Scientist: The target is a polynucleotide kinase from Desulfobacteraceae, possibly just one domain of it: MAGLFSNIFGGRGSDSGTPAHVAETDGDPVPDERPWTGIDLDGTLAEWGMHSTLDKIGPPVPVMLDYAKQLVADGHRVKIFTARAGDPEQIPRIEKWLAKNGLPGLEITNVKDYHMVRLFDDRCVQVERNTGKVLSKLL

The starting design is an 89-residue minibinder: QSSNNGGRSRFDLPDRTVTVAVGPPNRKNIVYAKVVLTPKGSDEDDIVIFRARYDLDKGTASIVSDVDDDPLDAADVALALRLLREVQQ

Modelled complex:
């Protein structure tokens, strides 16, 4: 398995990952550096617990769905920020759920990068920038 | 009809909505994209999602894969490629 995996990713000589000579392929997608707003899925955009499992995403939370749609309509870059994104089998499931609920084609990630400017998440605690002051109630 | 919002274009057809979501061009002027075909009144199983690319230098569009690795329906592919080309012109 490991050898086949290596052959798939780099066994062809020309795509061996040689640092000095990478420019002649189609290239990987370049990072999109535009600011983005993250929205968590389970427990934030989608109900969790009653209608959801690892194999099935729950129904949309209506207020959050409307807000996400408004952000997209206003031209904001929105990503679904979810632990599910670490599992390749979850990605198509999330993409279809999003399309069904009027949010087709949003980016999906579990990686926080320097361009995330805001996060909606039921499990977060807001901290005031540069002071350490906790702005959310701790529960 | 169509709209363009932050790299996302929507086409509202009689039987489906199609969204073309594109990323930035890489250093070889290749754009990677998703094309989402959402039948109206759809079940999630009826939604088709293509991974696609567009070569800005050659002006060519192609489908890389279906996200579920399903066989590529020729009519869906033709529609996706036509709309991807329209977005990139």
């Amino acid at each position: 398995m490991a050898g086949l995996f290596s052959n798939i990713f780099g066994g062809r000589g020309s795509d061996s990952g040689t640092p000095a000579h990478v420019a002649e392929t189609d290239g990987d997608p370049v990072p999109d550096e535009r600011p983005w707003t993250g929205i968590d899925l389970d427990g934030t955009l989608a109900e969790w617990g009653m209608h959801s499992t690892l194999d099935k995403i729950g129904p949309p939370v209506p207020v959050m769905l409307d807000y996400a749609k408004q952000l997209v309509a206003d031209g904001h870059r929105v990503k679904i920020f979810t632990a599910r994104a670490g599992d390749p089998e979850q990605i198509p499931r999330i993409e279809k759920w999003l399309a069904k609920n009027g949010l087709p084609g949003l980016e999906i990630t579990n990686v926080k990068d320097y361009h995330m400017v805001r996060l909606f998440d039921d499990r977060c605690v807001q901290v005031e920038r540069n002071t350490g002051k906790v702005l959310s109630k701790l529960l | 009809q169509s709209s363009n919002n932050g790299g996302r274009s929507r086409f509202d057809l009689p039987d489906r909505t199609v969204t073309v979501a594109v990323g930035p061009p890489n250093r070889k002027n290749i754009v990677y994209a998703k094309v989402v075909l959402t039948p109206k009144g759809s079940d999630e199983d009826d939604i088709v999602i293509f991974r696609a690319r567009y070569d800005l230098d050659k002006g060519t569009a192609s489908i890389v894969s279906d996200v579920d690795d399903d066989p590529l329906d020729a009519a869906d592919v033709a529609l996706a490629l036509r709309l991807l080309r329209e977005v990139q012109q």

How does it sit?

Colleague: Its strands lie against the target's helix around Glu95 and the loop at Pro104. Binder Lys34 and Asp68 form salt bridges with target Glu95 and Lys96, while binder Arg53 pairs with Asp26 in an acidic target loop. The structures and outcomes are all computational, decided by prediction and not by an assay.

Scientist: Take arginine in place of binder Tyr32, which touches target Gly27 and Pro29, and proline in place of Ala74, away from the interface. Is predicted binding better?

Colleague: No, worse. The arginine keeps those contacts, but the binder shifts, losing its hold on target Pro92 and Lys96. Either swap could be responsible.

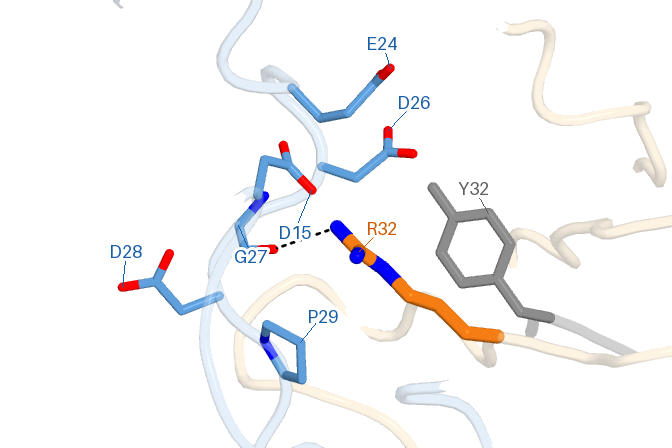
Arginine in place of Tyr32 near target Gly27 and Pro29, with the old side chain gray, the new one orange and target residues blue. In every panel, a dashed line is a polar contact in that particular model; only those that persist from model to model count as bonds in the text.

Scientist: Back at the start, take arginine in place of Tyr32 again, with serine in place of Val22 and tyrosine in place of Arg51, neither a steady contact. Would you expect a destabilised complex?

Colleague: No, it is likely stabilised, and this becomes the working design. Tyr51 hydrogen-bonds to target Glu95, and binder Lys34 and Val67 gain packing nearby. Arg32 keeps the bond to target Gly27. The tyrosine plausibly helps, though the swaps come together.

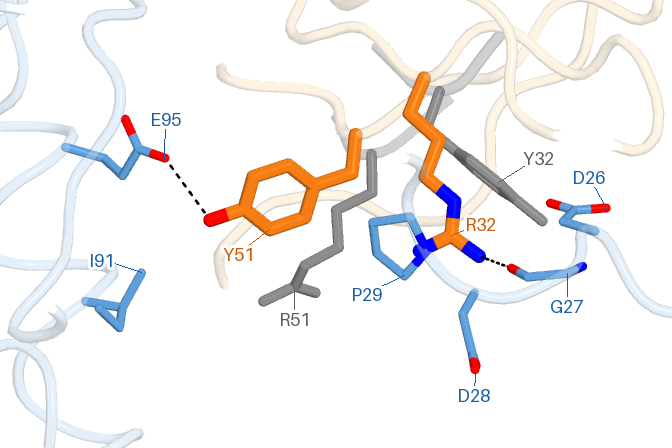
Arginine in place of Tyr32 and tyrosine in place of Arg51, with target Gly27, Pro29 and Glu95.

Scientist: Next come lysine in place of Arg8, glycine in place of Lys28, leucine in place of Ile47 and tryptophan in place of Ile49. On the target, Arg8 holds Val72 and Pro104, Lys28 grazes Asp26, and the isoleucines cover the Glu95 helix. Is predicted binding better or worse?

Colleague: Far worse, with no reliable placement of the binder. Tryptophan may crowd the helix, but several contacts change at once.

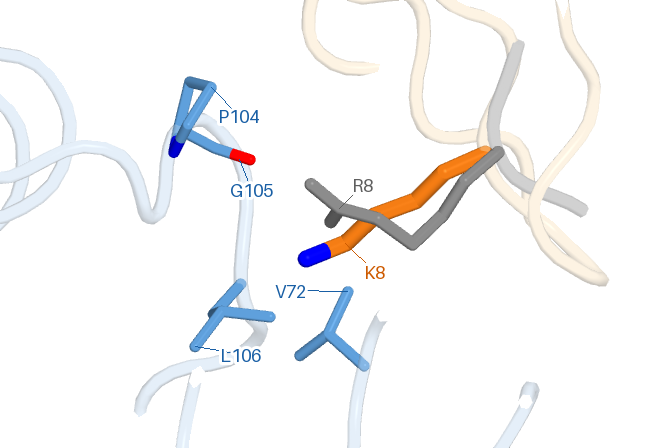
Lysine in place of Arg8, overlaid on the earlier pose near target Val72 and Pro104.

Scientist: How does predicted affinity compare with alanine in place of Ser42 and glutamate in place of Ser62? Neither serine steadily touches the target.

Colleague: It outperforms the working design and replaces it. Ala42 brushes target Lys100, binder Glu44 gains packing on target Lys96, and Glu62 makes no steady contact. These small changes hardly explain the gain.

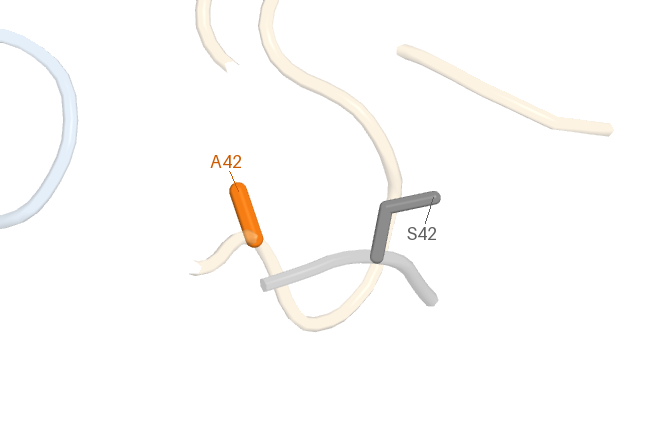
Alanine in place of Ser42, with no target residue close enough to draw.

Scientist: Binder Asn26 rests on target Pro29, and Tyr51 bonds to target Glu95. Do proline in place of Asn26 and phenylalanine in place of Tyr51 impair predicted binding?

Colleague: Yes, severely, and no convincing complex emerges. Phenylalanine lacks the hydrogen-bonding hydroxyl, and proline restricts the loop's backbone. Either might matter.

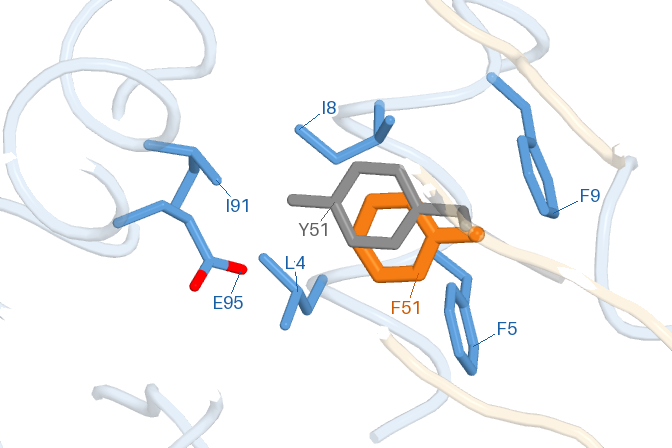
Phenylalanine in place of Tyr51, overlaid on the earlier pose near target Phe5 and Glu95.

Scientist: Arg32 now pairs with target Asp26 and touches Phe5 and Val22. Does phenylalanine in place of Arg32, with isoleucine in place of Tyr51, the partner of target Glu95, compromise predicted binding?

Colleague: Yes, greatly, leaving the pose uncertain. Both swaps offer hydrocarbon to acidic partners, which probably suits neither site.

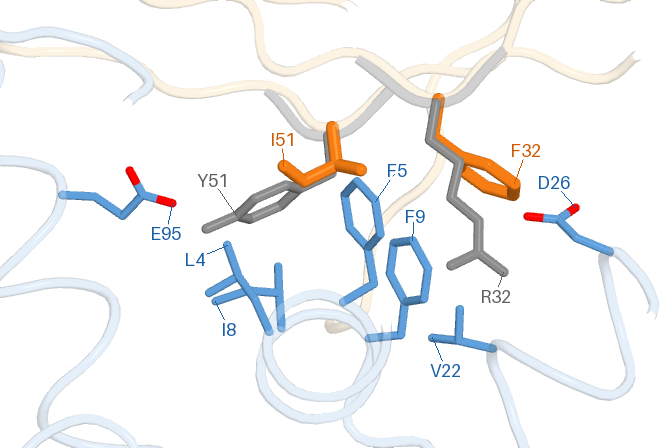
Phenylalanine in place of Arg32 and isoleucine in place of Tyr51, overlaid on the earlier pose near target Val22, Asp26 and Glu95.

Scientist: Consider valine in place of Arg27, histidine in place of Tyr51, tyrosine in place of Val64 and leucine in place of Val67. Arg27 touches target Val30, Tyr51 Glu95 and Val67 Pro92, while Val64 has no steady partner. Is modelled binding better?

Colleague: No, far worse. The binder moves, Val27 only skims target Val30, Leu67 leaves Pro92, and the salt bridge to Lys96 goes. His51 still bonds to target Glu95, so that bond alone appears insufficient.

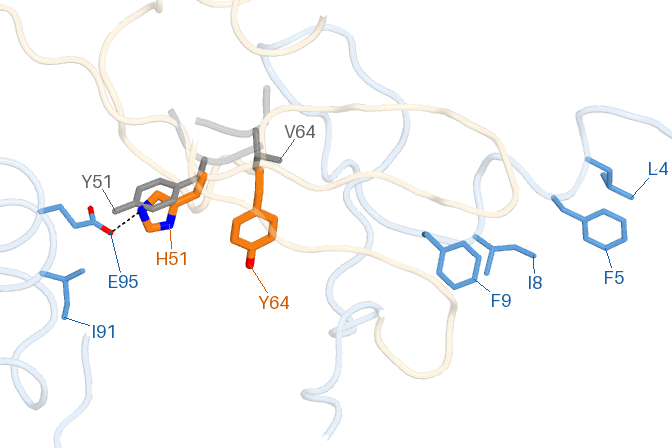
Histidine in place of Tyr51 and tyrosine in place of Val64, with target Phe5, Ile91 and Glu95.

Scientist: Now take arginine in place of Lys28, which lies on target Asp26, serine in place of Thr38, which grazes Ala99, and arginine in place of Glu44, against Lys96 and Lys100. Would you expect destabilisation?

Colleague: Yes, the complex is likely much less stable, and no dependable pose is found. I suspect Arg44, which would bring positive charge toward those target lysines.

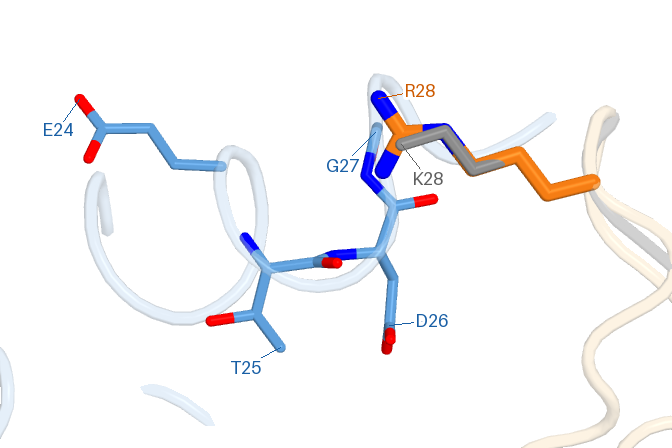
Arginine in place of Lys28, overlaid on the earlier pose near target Asp26 and Gly27.

Scientist: Another design has leucine in place of Asn5, valine in place of Thr38, arginine in place of Tyr51 and methionine in place of Gln88. Asn5 bonds to the backbone of target Val72 and Ala73, Thr38 grazes Ala99, Tyr51 bonds to Glu95, and Gln88 has no steady contact. Is predicted binding better or worse?

Colleague: Worse. Val38 settles on target Ala99, but the pose shifts and Leu5 and Arg51 have no steady partners. Losing those hydrogen bonds may outweigh the packing.

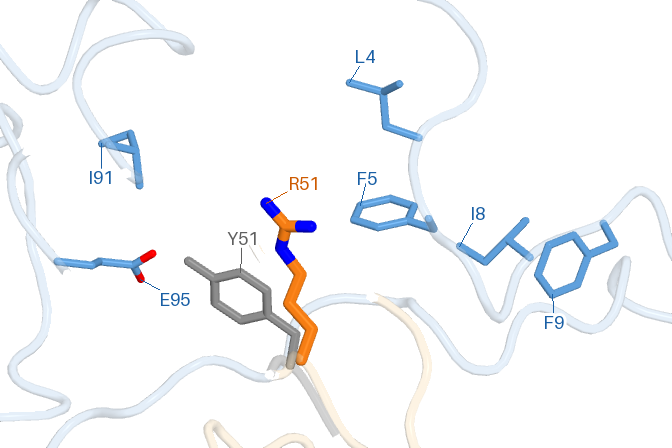
Arginine in place of Tyr51, with target Phe5, Ile91 and Glu95.

Scientist: Take serine in place of Asn26, arginine in place of Lys28, valine in place of Thr38 and leucine in place of Val64. The first three touch target Pro29, Asp26 and, lightly, Ala99, while Val64 has no steady partner. How does predicted affinity compare?

Colleague: It outperforms the working design and is carried forward. Ser26 bonds to target Asp26's backbone, Arg28 lies on Asp26 and Gly27, and binder Arg27 gains a backbone bond with target Asp28. Val38 and Leu64 only brush the target. A closer fit to the acidic loop is the likely reason. Arg28 and Val38 also appear in losing designs, so the accompanying swaps matter.

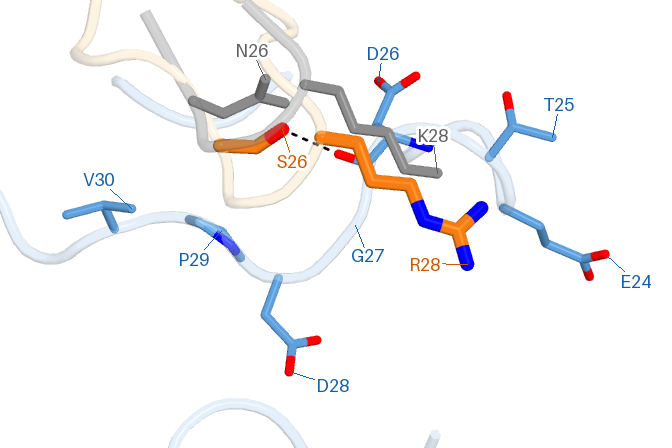
Serine in place of Asn26 and arginine in place of Lys28, along target Asp26, Gly27 and Asp28.

Scientist: Binder Gly6 makes a backbone bond to target Arg34, and Asp57 has no steady contact. Do proline in place of Gly6 and asparagine in place of Asp57 impair predicted binding?

Colleague: No, it is about the same, and the working design stays. The pose shifts, Pro6 only grazes target Arg34 and Gly75, and some packing on Asp26 and Pro19 goes. The backbone bond seems dispensable.

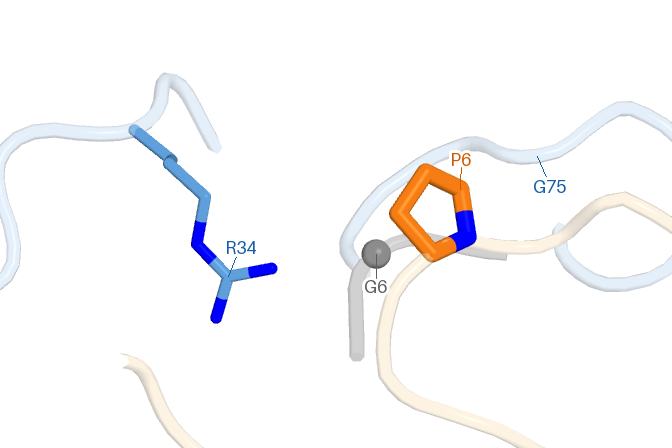
Proline in place of Gly6, beside target Arg34 and Gly75.

Scientist: Combine proline in place of Gly6, which bonds to target Arg34, with valine in place of Ile49, on target Glu95 and Lys96, and proline in place of the noncontacting Ala74. Does that compromise predicted binding?

Colleague: No, it matches the working design without replacing it. Val49 keeps target Glu95, and binder Ile47 picks up Lys96, perhaps compensating for the shorter side chain. Some packing on target Asp26 and Glu95 is lost elsewhere.

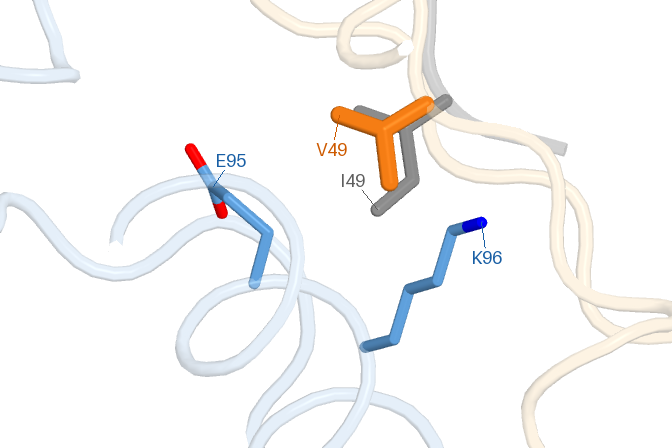
Valine in place of Ile49, beside target Glu95 and Lys96.

Scientist: Consider asparagine in place of Gly7, valine in place of Pro25, proline in place of Ile30 and leucine in place of Ile47. Gly7 has no steady partner, Pro25 grazes target Val30, Ile30 touches Asp26, and Ile47 covers Ala99 and Lys100. Is modelled binding better?

Colleague: No, far worse, without a trustworthy pose. Proline may distort the strand at position 30. Leu47 also features in an earlier large loss, but never alone.

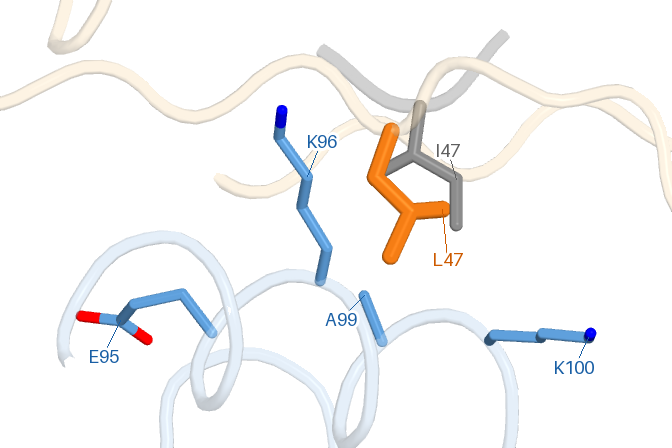
Leucine in place of Ile47, overlaid on the earlier pose near target Ala99 and Lys100.

Scientist: Next are tyrosine in place of Arg8, tyrosine in place of Ser26, methionine in place of Tyr51 and glutamate in place of Asp68. The old residues meet target Val72 and Pro104, Asp26, Pro19 and Lys96, respectively. Would you expect destabilisation?

Colleague: Yes, likely by a lot. The binder shifts, putting Tyr8 on target Gly105 and Leu106, Tyr26 on Pro29 and Val30, and Met51 on Phe5 and Ile8. Glu68 keeps the salt bridge, but bonds to target Asp26, Asp28 and Arg34 vanish. The new packing apparently cannot replace the old fit.

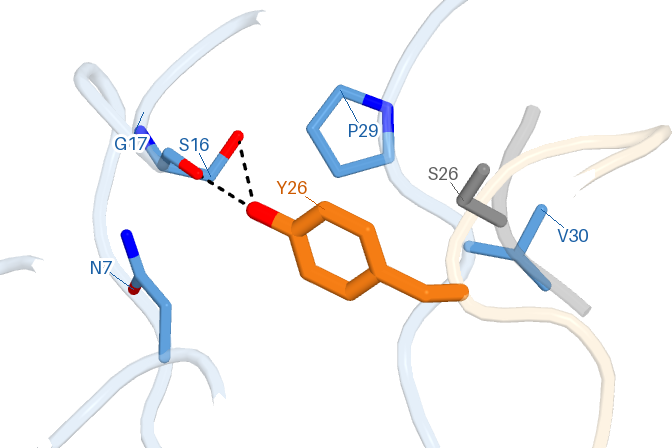
Tyrosine in place of Ser26 near target Pro29 and Val30, with the old binder overlaid on the new pose.

Scientist: Take arginine in place of Ser2, proline in place of Gly6, threonine in place of Ser9 and serine in place of Val67. Gly6 bonds to target Arg34, Val67 covers Pro92 and Glu95, and the serines lack steady contacts. Is predicted binding better or worse?

Colleague: Worse. Ser67 only skims target Pro92 and Lys96, Pro6 loses contact, and packing on Asp26 and Pro19 goes. Since Pro6 is tolerated elsewhere, losing valine's nonpolar surface is the likelier cause.

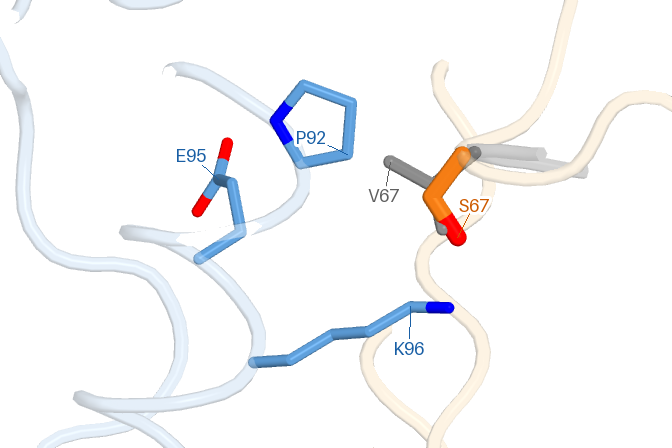
Serine in place of Val67, near target Pro92, Glu95 and Lys96.

Scientist: How does predicted affinity compare with arginine in place of Asn5, now grazing target Val72, Ala73 and Gly75, and arginine in place of Asp66, which has no steady partner?

Colleague: It falls short of the working design. The pose shifts, Arg5 has no steady contact, and Arg66 sits near target Lys96. Added positive charge on that side may be unfavorable.

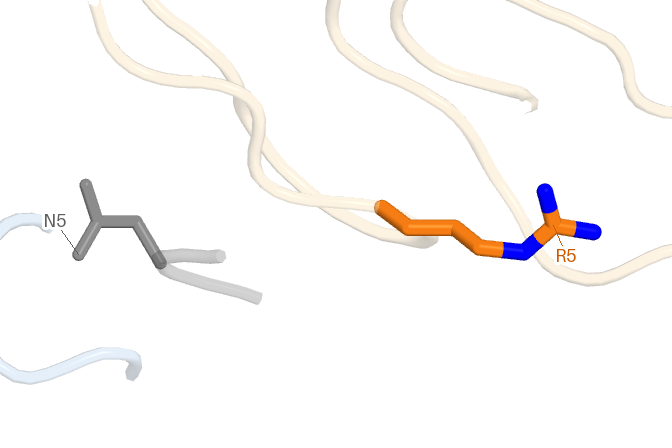
Arginine in place of Asn5, with the old binder overlaid on the new pose and no target residue close enough to draw.

Scientist: Consider methionine in place of Lys34, proline in place of Val36, glutamine in place of Glu44 and lysine in place of Arg53. Lys34 holds target Glu95, Gly105 and Leu106, Val36 touches Pro104, Glu44 touches Lys100, and Arg53 pairs with Asp26. Is predicted binding impaired?

Colleague: Yes, heavily, and the binder cannot be placed reliably. Methionine cannot form lysine's salt bridge, and proline may disrupt the strand, though neither is isolated.

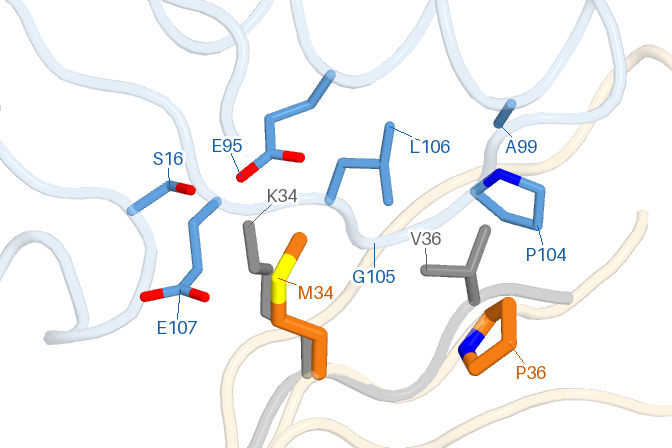
Methionine in place of Lys34 and proline in place of Val36, overlaid on the earlier pose near target Glu95, Pro104 and Leu106.

Scientist: Take leucine in place of Ile30, on target Asp26, glutamate in place of Ile49, on Glu95 and Lys96, and methionine in place of Leu64, which brushes His21. Does that compromise predicted binding?

Colleague: Yes, greatly, with no credible pose. Glu49 would put an acid beside target Glu95, plausibly a poor fit where isoleucine and valine both serve.

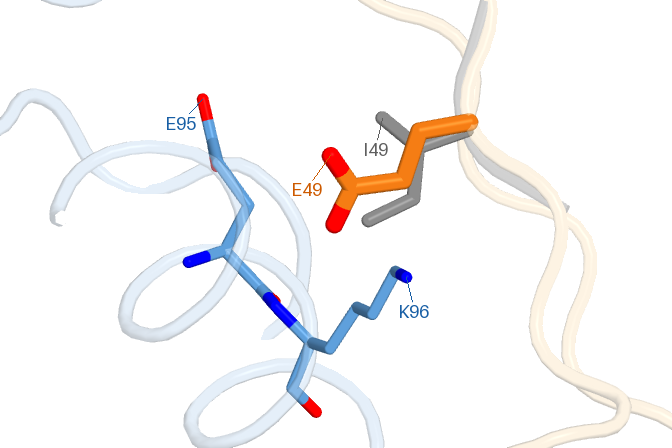
Glutamate in place of Ile49, overlaid on the earlier pose near target Glu95 and Lys96.

Scientist: Is modelled binding better with arginine in place of Asp66, which has no steady contact, and serine in place of Val67, which covers target Pro92 and Glu95?

Colleague: No, worse. Arg66 finds no steady partner, and Ser67 just grazes target Pro92 and Lys96. Reduced packing is a plausible cause, though each swap also appears in another weaker design.

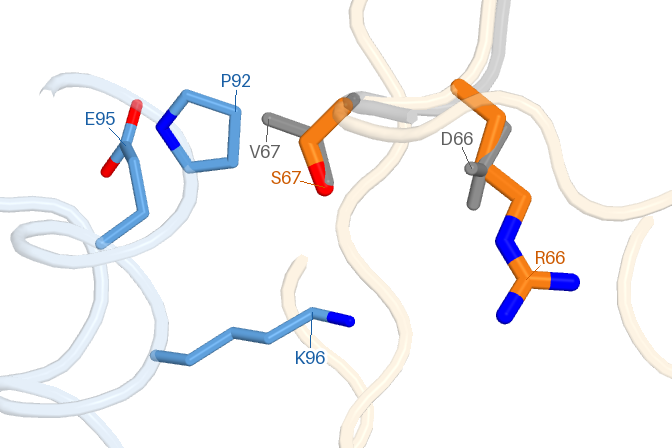
Serine in place of Val67 and arginine in place of Asp66, near target Pro92, Glu95 and Lys96.

Scientist: Which design is best overall?

Colleague: The working design, carrying Ser22, Ser26, Arg28, Arg32, Val38, Ala42, Tyr51, Glu62 and Leu64. It is predicted to bind far better than the start, with a confidently modelled interface: QSSNNGGRSRFDLPDRTVTVASGPPSRRNIVRAKVVLVPKGADEDDIVIFYARYDLDKGTAEILSDVDDDPLDAADVALALRLLREVQQ

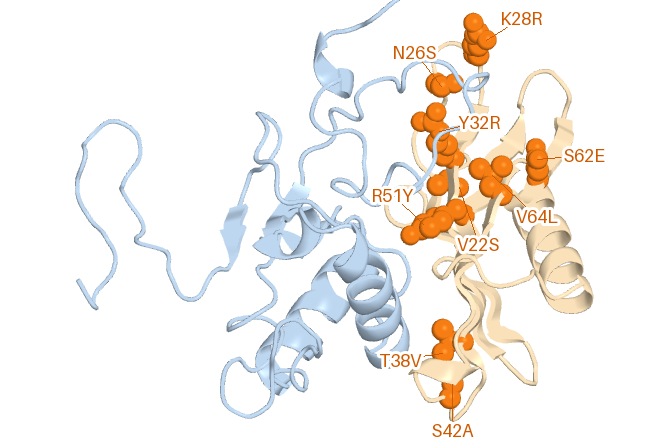
The final complex, with the target pale blue, the binder pale orange and side chains that differ from the start as orange spheres.

Scientist: What does this target want from a binder?

Colleague: The predictions favor positive charge at its acidic loop, with binder Arg32 and Arg53 pairing with target Asp26, Arg27 with Asp28, and Ser26 and Arg28 fitting alongside. At the target's helix, they favor Lys34 facing Glu95, acidic Asp68 and Glu44 facing Lys96 and Lys100, and branched nonpolar residues at binder positions 47, 49 and 67. Binder Arg8, Thr19 and Val36 hold target Pro104. Tyrosine is favored at binder position 51, where it ends up against target Pro19, and every design replacing it fares worse.

The predictions discourage arginine at binder positions 44 and 66, acid or great bulk at 49, serine at 67, and proline at 26, 30 or 36. Since swaps always come in groups, these preferences remain inferences.